Q: The target is the CRISPR-associated endoribonuclease Cas2 from Negativicutes: MKKFIVLIIYDIVDNKIRLKMVKCLERYGVRVQKSAFEALLNRKQYDAMIRQCSRLINPNIDSLRIYILDDLVKIYTWGIGERKEQDCVIL

The starting binder is this nanobody: QVQLVETGGGLVQAGGSLRLSCVASGGTFELLTVGWFRQAPGKERDFVAGINLLSGNTYYQDSVKGRFTISRDNAKNTVYLQMNSLKPEDTAVYYCKALALPLDEGGGVEYVWGRGTLVTVSS

Folding the sequences together gives this model.
């Protein structure tokens, strides 16, 4: 099965539900920002993650945003991160 | 791909009732959440009621609590909004929005909007 990179961004209002979201997403990927995860998933894993995470959503006040990234995307990071450091021109 | 169609809108007197339906079709899919939104002329689209179909939880804007009820019929891929005790300020185009997981290959999870149905509440 082909794997693809998924960026998951969420805004969950309730603290207890937010902690459950973190625990759910940790089974699939790594936390890259306070409310953002990256995961490398096949379609079966992606579907399972979506079902588990979406159970937590209050559609009135919470949001879940998912980007499926292709192979050609370039990612740059500063500070602490999960990716290898890249040479960057700051100026 | 998944399509949503709203029905049940119309003209009704204040104090009356309407039931809106949101019917999902188009392929093999699982609905994850469904929400009703409304847009009055010159206003932004606003949340009315929602249901998380996996947990069964329902959610309502404060102004409609006790008057509106969201429910579902999983056998028909349909979500309903029962609107009772309607007021002129409920006049708007009502849209349903779903988070859907297509089960056929090639689709990711998608938010889908319906085309809307007009509800007019007269004095």
């Amino acid at each position: 099965m082909k794997k693809f990179i998924v960026l998951i961004i969420y805004d969950i209002v309730d603290n207890k539900i937010r902690l459950k979201m973190v625990k759910c997403l940790e089974r699939y990927g790594v936390r890259v920002q306070k409310s953002a995860f990256e995961a490398l998933l096949n379609r079966k894993q992606y579907d399972a993650m979506i079902r588990q995470c979406s159970r937590l959503i209050n559609p009135n006040i919470d949001s879940l945003r998912i980007y499926i990234l292709d192979d050609l995307v370039k990612i740059y990071t500063w500070g602490i991160g999960e990716r290898k450091e890249q040479d960057c021109v700051i100026l | 791909q998944v399509q949503l169609v709203e029905t049940g809108g119309g003209l009704v007197q204040a104090g009356g009732s309407l039931r809106l339906s949101c019917v999902a079709s188009g392929g093999t899919f699982e609905l994850l959440t469904v929400g009703w939104f409304r847009q009055a002329p010159g206003k932004e689209r606003d949340f009315v009621a929602g249901i998380n179909l996996l947990s069964g939880n329902t959610y309502y804007q404060d102004s409609v609590k006790g008057r509106f009820t969201i429910s579902r019929d999983n056998a028909k891929n349909t979500v309903y909004l029962q609107m009772n005790s309607l007021k002129p300020e409920d006049t708007a185009v009502y849209y349903c929005k779903a988070l859907a997981l297509p089960l056929d290959e090639g689709g990711g999870v998608e938010y889908v909007w319906g085309r809307g149905t007009l509800v007019t509440v007269s004095s």

Where do they meet?

A: The target offers an arginine-rich helical stretch from Arg43 to Leu56, a loop from Ile57 to Asp62, and a strand from Ser63 to Ile68. Numbering runs sequentially along each chain, without an antibody scheme. All structures and outcomes here are computed, and none is measured.

Q: What does N52D do in the nanobody's CDR2?

A: Computed binding drops sharply. The binder's Asn52 hydrogen-bonds to the backbone of target Ser54, Arg55 and Ile57 and rests against Arg55. With aspartate, no reliable pose emerges. An amide can donate hydrogen bonds to backbone carbonyls and a carboxylate cannot, which may explain the loss.

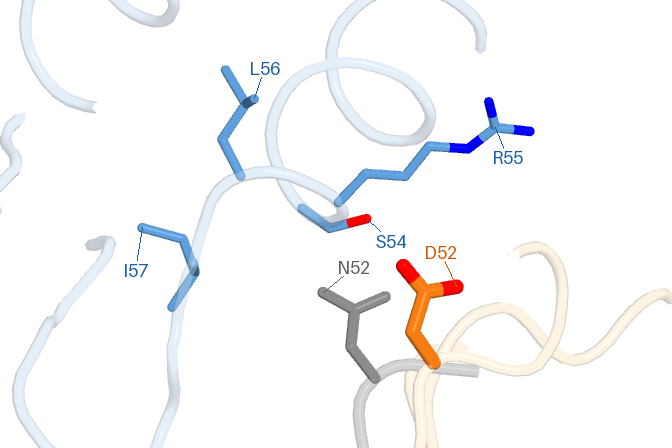
N52D beside target Ser54, Arg55, Leu56 and Ile57, with the old side chain gray, the new one orange and the target's residues blue. Each close-up shows one of several predicted models, with close polar atoms joined by dashes; the text follows the consensus of the predictions, so the two can differ.

Q: And L54R/L101E?

A: The pair ranks far worse than the start and leaves the pose uncertain. Binder Leu54 lies against target Arg51 and Arg55, and Leu101 in CDR3 against Arg51. Both swaps replace a nonpolar contact with a charge, and the new arginine may be repelled, but their effects cannot be separated.

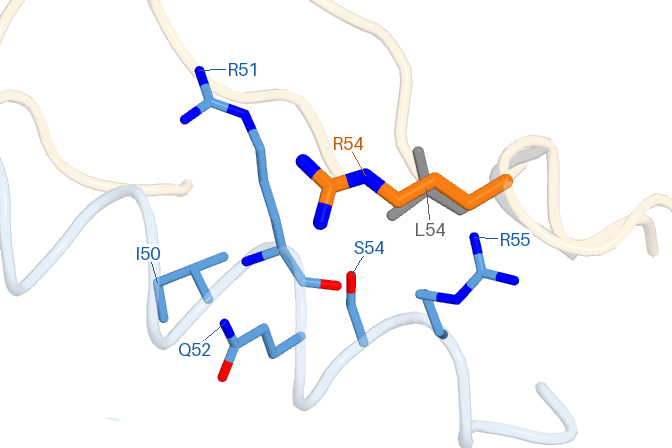
L54R laid onto the earlier pose, with target Ile50, Arg51, Gln52, Ser54 and Arg55.

Q: How does L54I/A100V/G106R fare?

A: It ranks better and becomes the running best. Binder Ile54 keeps leucine's packing on target Arg55 but gives up its backbone hydrogen bond there and its contact with Arg51. Position 100 makes no lasting contact either way, and position 106 only grazes target Arg43 before and after. The contacts don't explain the gain.

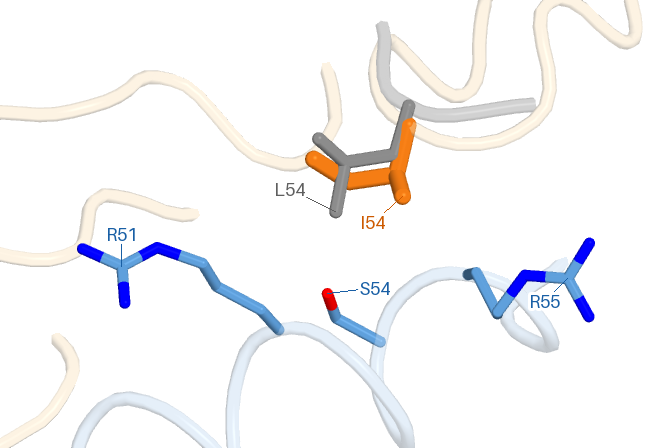
L54I with target Arg51, Ser54 and Arg55.

Q: What about N52S/S55R/Y59D, all in CDR2?

A: This is computed to be highly unfavorable, with no dependable pose. Serine may be too short for the backbone bonds of binder Asn52. Binder Ser55, which brushes target Arg55, takes on a like charge, and binder Tyr59 loses the ring that covers target Asn58 and Pro59. Any of these could be responsible.

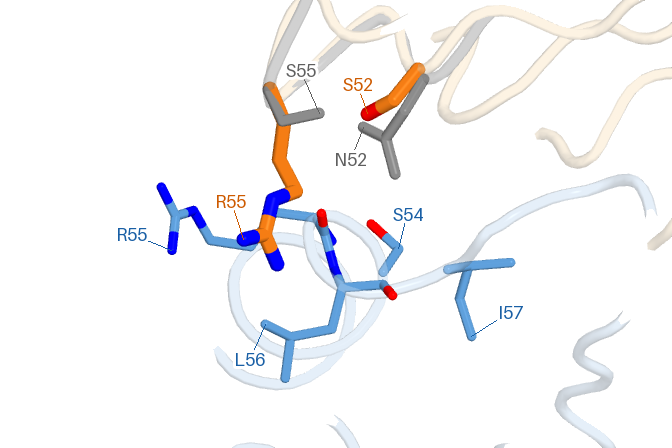
N52S and S55R laid onto the earlier pose, with target Ser54, Arg55, Leu56 and Ile57.

Q: What happens with T33E/Y59V?

A: The modelled interface deteriorates badly, and the nanobody has no settled placement. Thr33 in CDR1 touches target Ile57 and Pro59, nonpolar surroundings that may suit glutamate poorly. Valine also lacks the flat face that binder Tyr59 presents to the same loop.

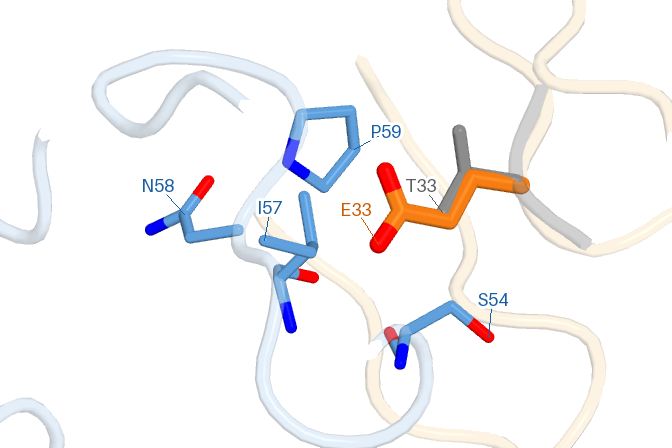
T33E laid onto the earlier pose, with target Ser54, Ile57, Asn58 and Pro59.

Q: And Y59G/L103M?

A: The variant ranks far below the running best, with its pose in doubt. Glycine removes the binder side chain lying on target Asn58 and Pro59, whereas binder Leu103 only skims Arg43, Asp47 and Arg51. The missing ring is the likelier cause, though the swap is not isolated.

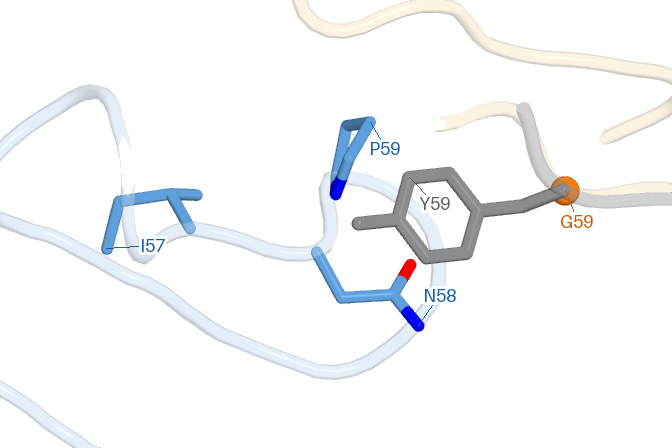
Y59G with target Ile57, Asn58 and Pro59.

Q: What does P102D do in CDR3?

A: Computed binding is essentially unchanged, and the swap is not carried forward. Binder Pro102 hydrogen-bonds through its backbone to target Arg43, while aspartate makes only glancing contact. That bond seems dispensable, and the added acid finds no salt bridge.

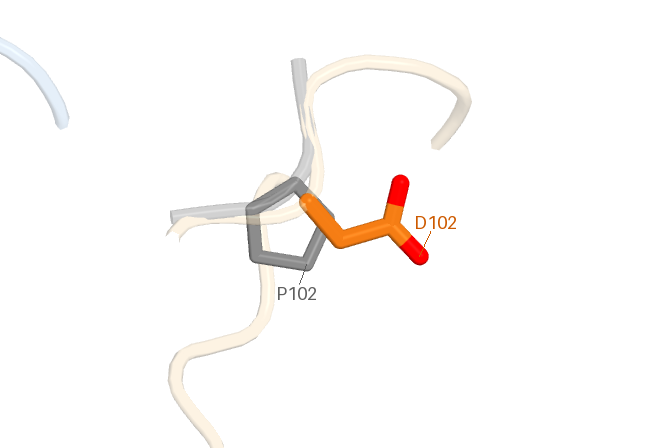
P102D, with no target residue close enough to be drawn.

Q: How about L32M/S55D?

A: These swaps are predicted to destabilize the complex severely, and no clear pose remains. Leu32 in CDR1 sits against target Ser54, where the more flexible methionine may fit less snugly. Aspartate in place of binder Ser55 might seem a partner for target Arg55, yet the pair shows no such benefit.

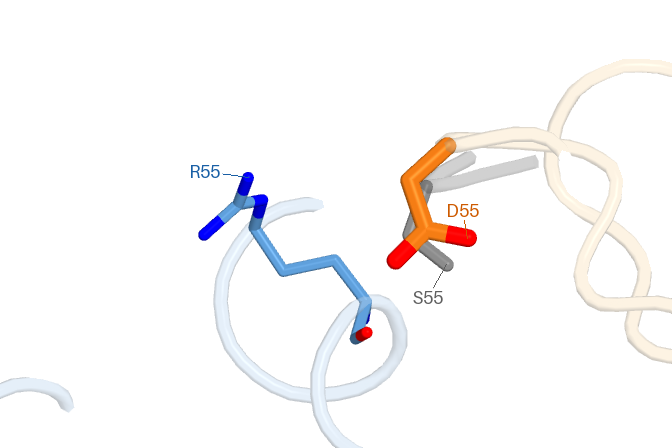
S55D laid onto the earlier pose, with target Arg55.

Q: What comes of E110N?

A: It ranks worse and is left behind. Glu110 in CDR3 has no consistent target contact, yet with asparagine the pose becomes unreliable. The contacts offer no explanation.

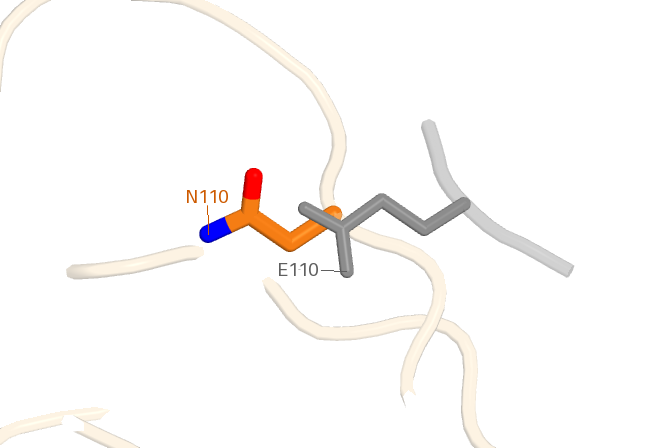
E110N, with no target residue near enough to be drawn.

Q: And I54D/R106E?

A: Computed binding goes down steeply, without a trustworthy pose. Binder Ile54 leans on target Arg55, and Arg106 is at the fringe of target Arg43. Acids look complementary to both, but arginine also has a hydrocarbon stem, and losing nonpolar packing at binder position 54 may outweigh any attraction.

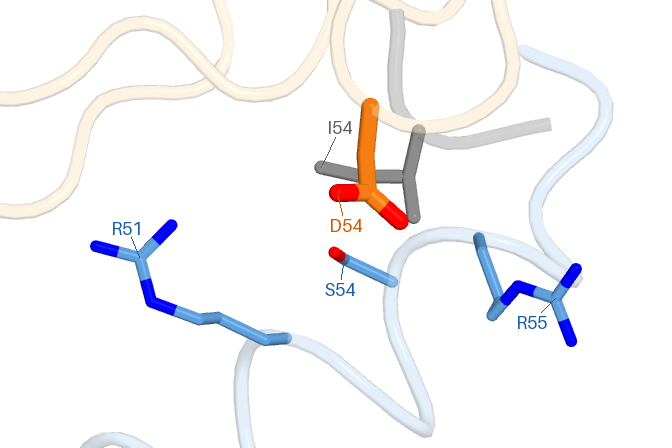
I54D with target Arg51, Ser54 and Arg55.

Q: What about N52D/G107R?

A: The combination is computed to be very unfavorable, and its placement is unresolved. Binder Gly107 lightly touches target Arg43 and Ile68, where arginine could crowd or repel. However, N52D alone undoes the starting pose, so the loss of the binder's amide could be enough.

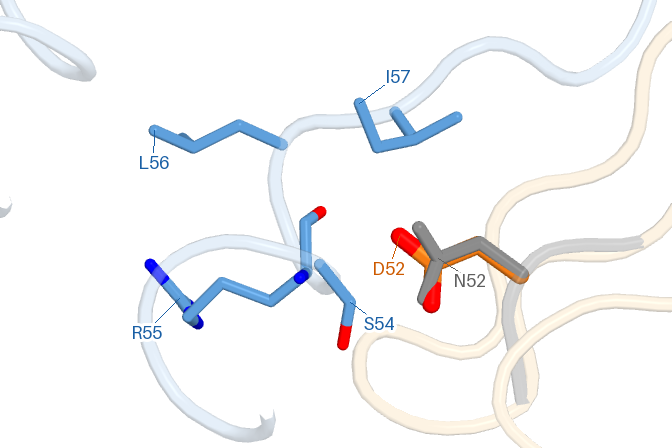
N52D laid onto the earlier pose, with target Ser54, Arg55, Leu56 and Ile57.

Q: And N52D/V109I?

A: This ranks far worse, with no convincing pose. Val109 in CDR3 nestles against target Ile50, and isoleucine keeps that nonpolar character with more bulk. It does not make up for N52D, and its own effect is unknown.

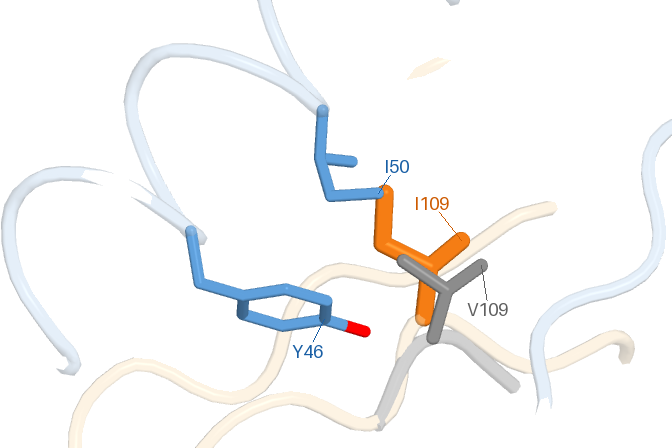
V109I laid onto the earlier pose, with target Tyr46 and Ile50.

Q: What does L101H do?

A: The modelled interface improves, making this the running best. Binder Leu101 contacts target Asp47, Ile50 and Arg51, while histidine trades Arg51 for Tyr46. Binder Leu99 also comes to rest on target Leu64, and binder Tyr111 hydrogen-bonds to that residue's backbone. The small polar ring may suit this partly charged patch and let CDR3 settle toward the strand.

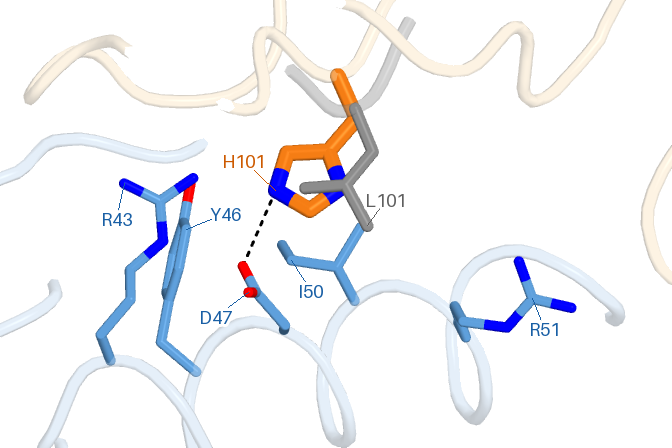
L101H with target Arg43, Tyr46, Asp47, Ile50 and Arg51.

Q: How does E105P fare?

A: Computed binding goes up, and the swap is kept. Binder Glu105 grazes target Arg43, and proline has no steady contact. The gains lie elsewhere: binder Arg106 packs against target Arg43 and Tyr46, and binder Val109 forms a backbone-to-backbone hydrogen bond with target Ile66. Proline may stiffen CDR3 in a shape that fits.

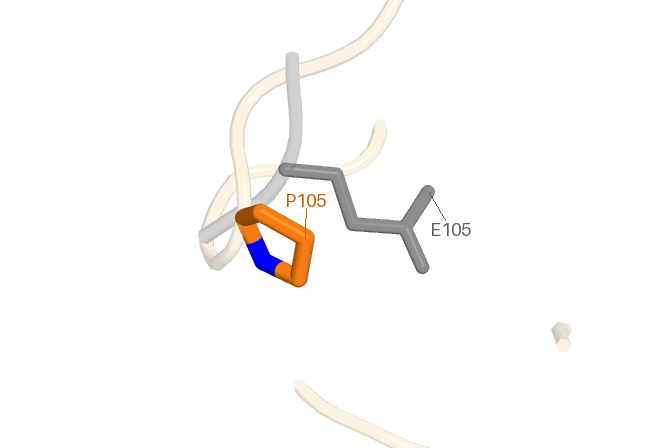
E105P, with no target residue within drawing range.

Q: What about T58L/E110N?

A: The pair is predicted to stabilize the complex and becomes the running best. Binder position 58 makes no lasting contact with either side chain. Unlike the glutamate, binder Asn110 hydrogen-bonds to target Arg65, while binder Thr33 loses touch with target Pro59. E110N alone ranks worse in the earlier design, so the difference may come from the altered CDR3, from T58L, or from both.

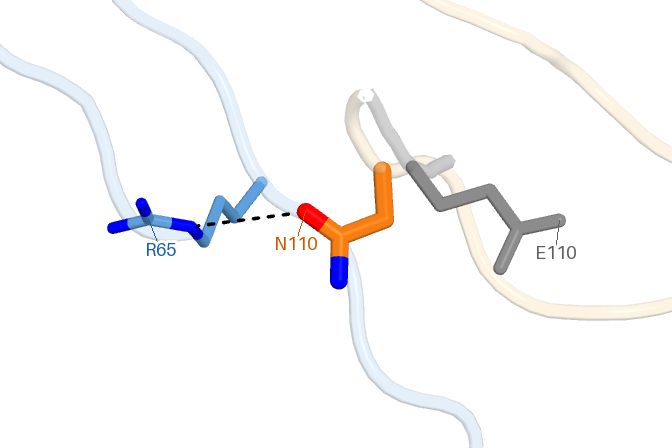
E110N with target Arg65.

Q: And H101F?

A: It ranks far worse. Phenylalanine keeps binder His101's contacts with target Asp47 and Ile50 and adds Tyr46. Binder Thr33 regains target Pro59 as framework Phe47 loses it, and binder Asp104 makes a backbone hydrogen bond to target Arg43. Binder Arg106 leaves Arg43 and approaches the like-charged target Lys2. A larger, nonpolar ring may displace CDR3, but these mixed changes don't fully explain so large a drop.

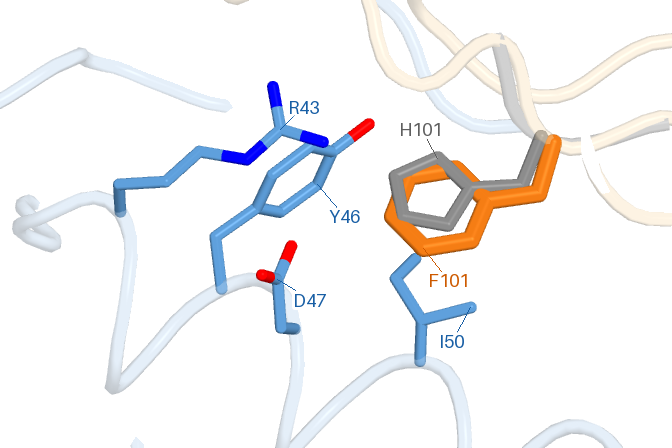
H101F with target Arg43, Tyr46, Asp47 and Ile50.

Q: What happens with I51F/N52L?

A: The modelled interface deteriorates greatly, and no firm pose is found. Binder Ile51 only brushes target Pro59, and phenylalanine adds bulk there. Leucine is about the size of binder Asn52 but cannot make its side-chain hydrogen bonds to the target's backbone, the more plausible cause.

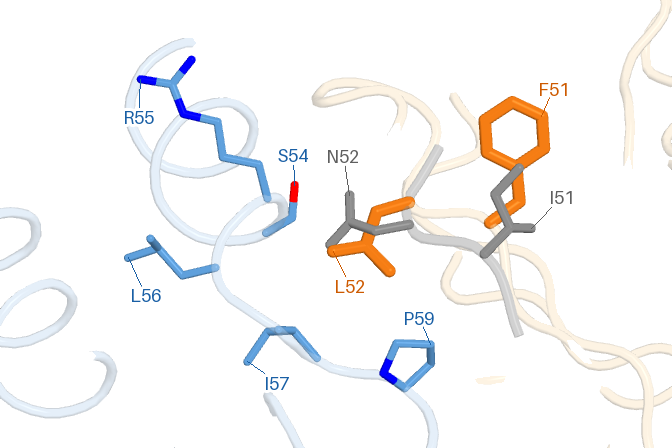
I51F and N52L with target Ser54, Arg55, Leu56, Ile57 and Pro59.

Q: Which design is best overall?

A: The one carrying L54I/T58L/A100V/L101H/E105P/G106R/E110N ranks far better than the start and has a confidently predicted interface. Its sequence is: QVQLVETGGGLVQAGGSLRLSCVASGGTFELLTVGWFRQAPGKERDFVAGINLISGNLYYQDSVKGRFTISRDNAKNTVYLQMNSLKPEDTAVYYCKALVHPLDPRGGVNYVWGRGTLVTVSS

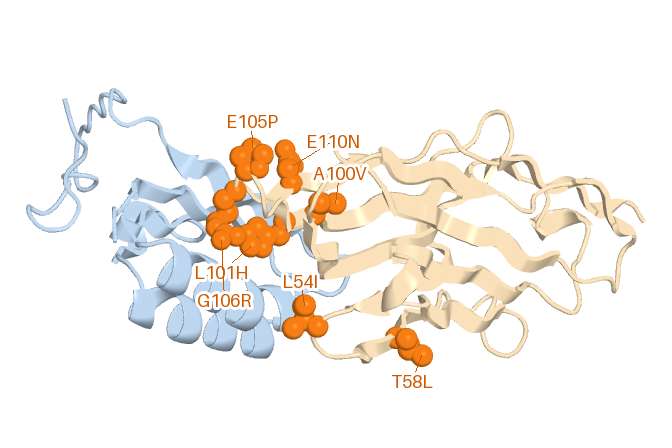
The final complex, with the target pale blue, the binder pale orange and side chains that differ from the start as orange spheres.

Q: What does this target want from a binder?

A: The predictions favor an amide at binder position 52, bonded to the target's backbone where the helix gives way to the loop. Every variant replacing Asn52 ranks far worse. They also favor nonpolar Ile54 against target Arg55 and aromatic Tyr59 over the target's loop, though the evidence comes from combined swaps. Alongside these, binder Glu30 forms a salt bridge with target Arg51, Leu32 lies on Ile50 and Ser54, and Phe47 covers Pro59 and Asn60.

In CDR3, the predictions prefer histidine at 101 against target Asp47 and Ile50, and proline at 105. Binder Arg106 then lies along target Arg43 and Tyr46 and forms a salt bridge with Asp47. Binder Leu99, Val109, Asn110 and Tyr111 engage the target's strand through packing and hydrogen bonds, with Asn110 favored only in its later context.

The predictions argue against phenylalanine at binder position 101, charges at 54, and adding acids merely because the target is rich in arginine. No variant that adds an acid ranks better.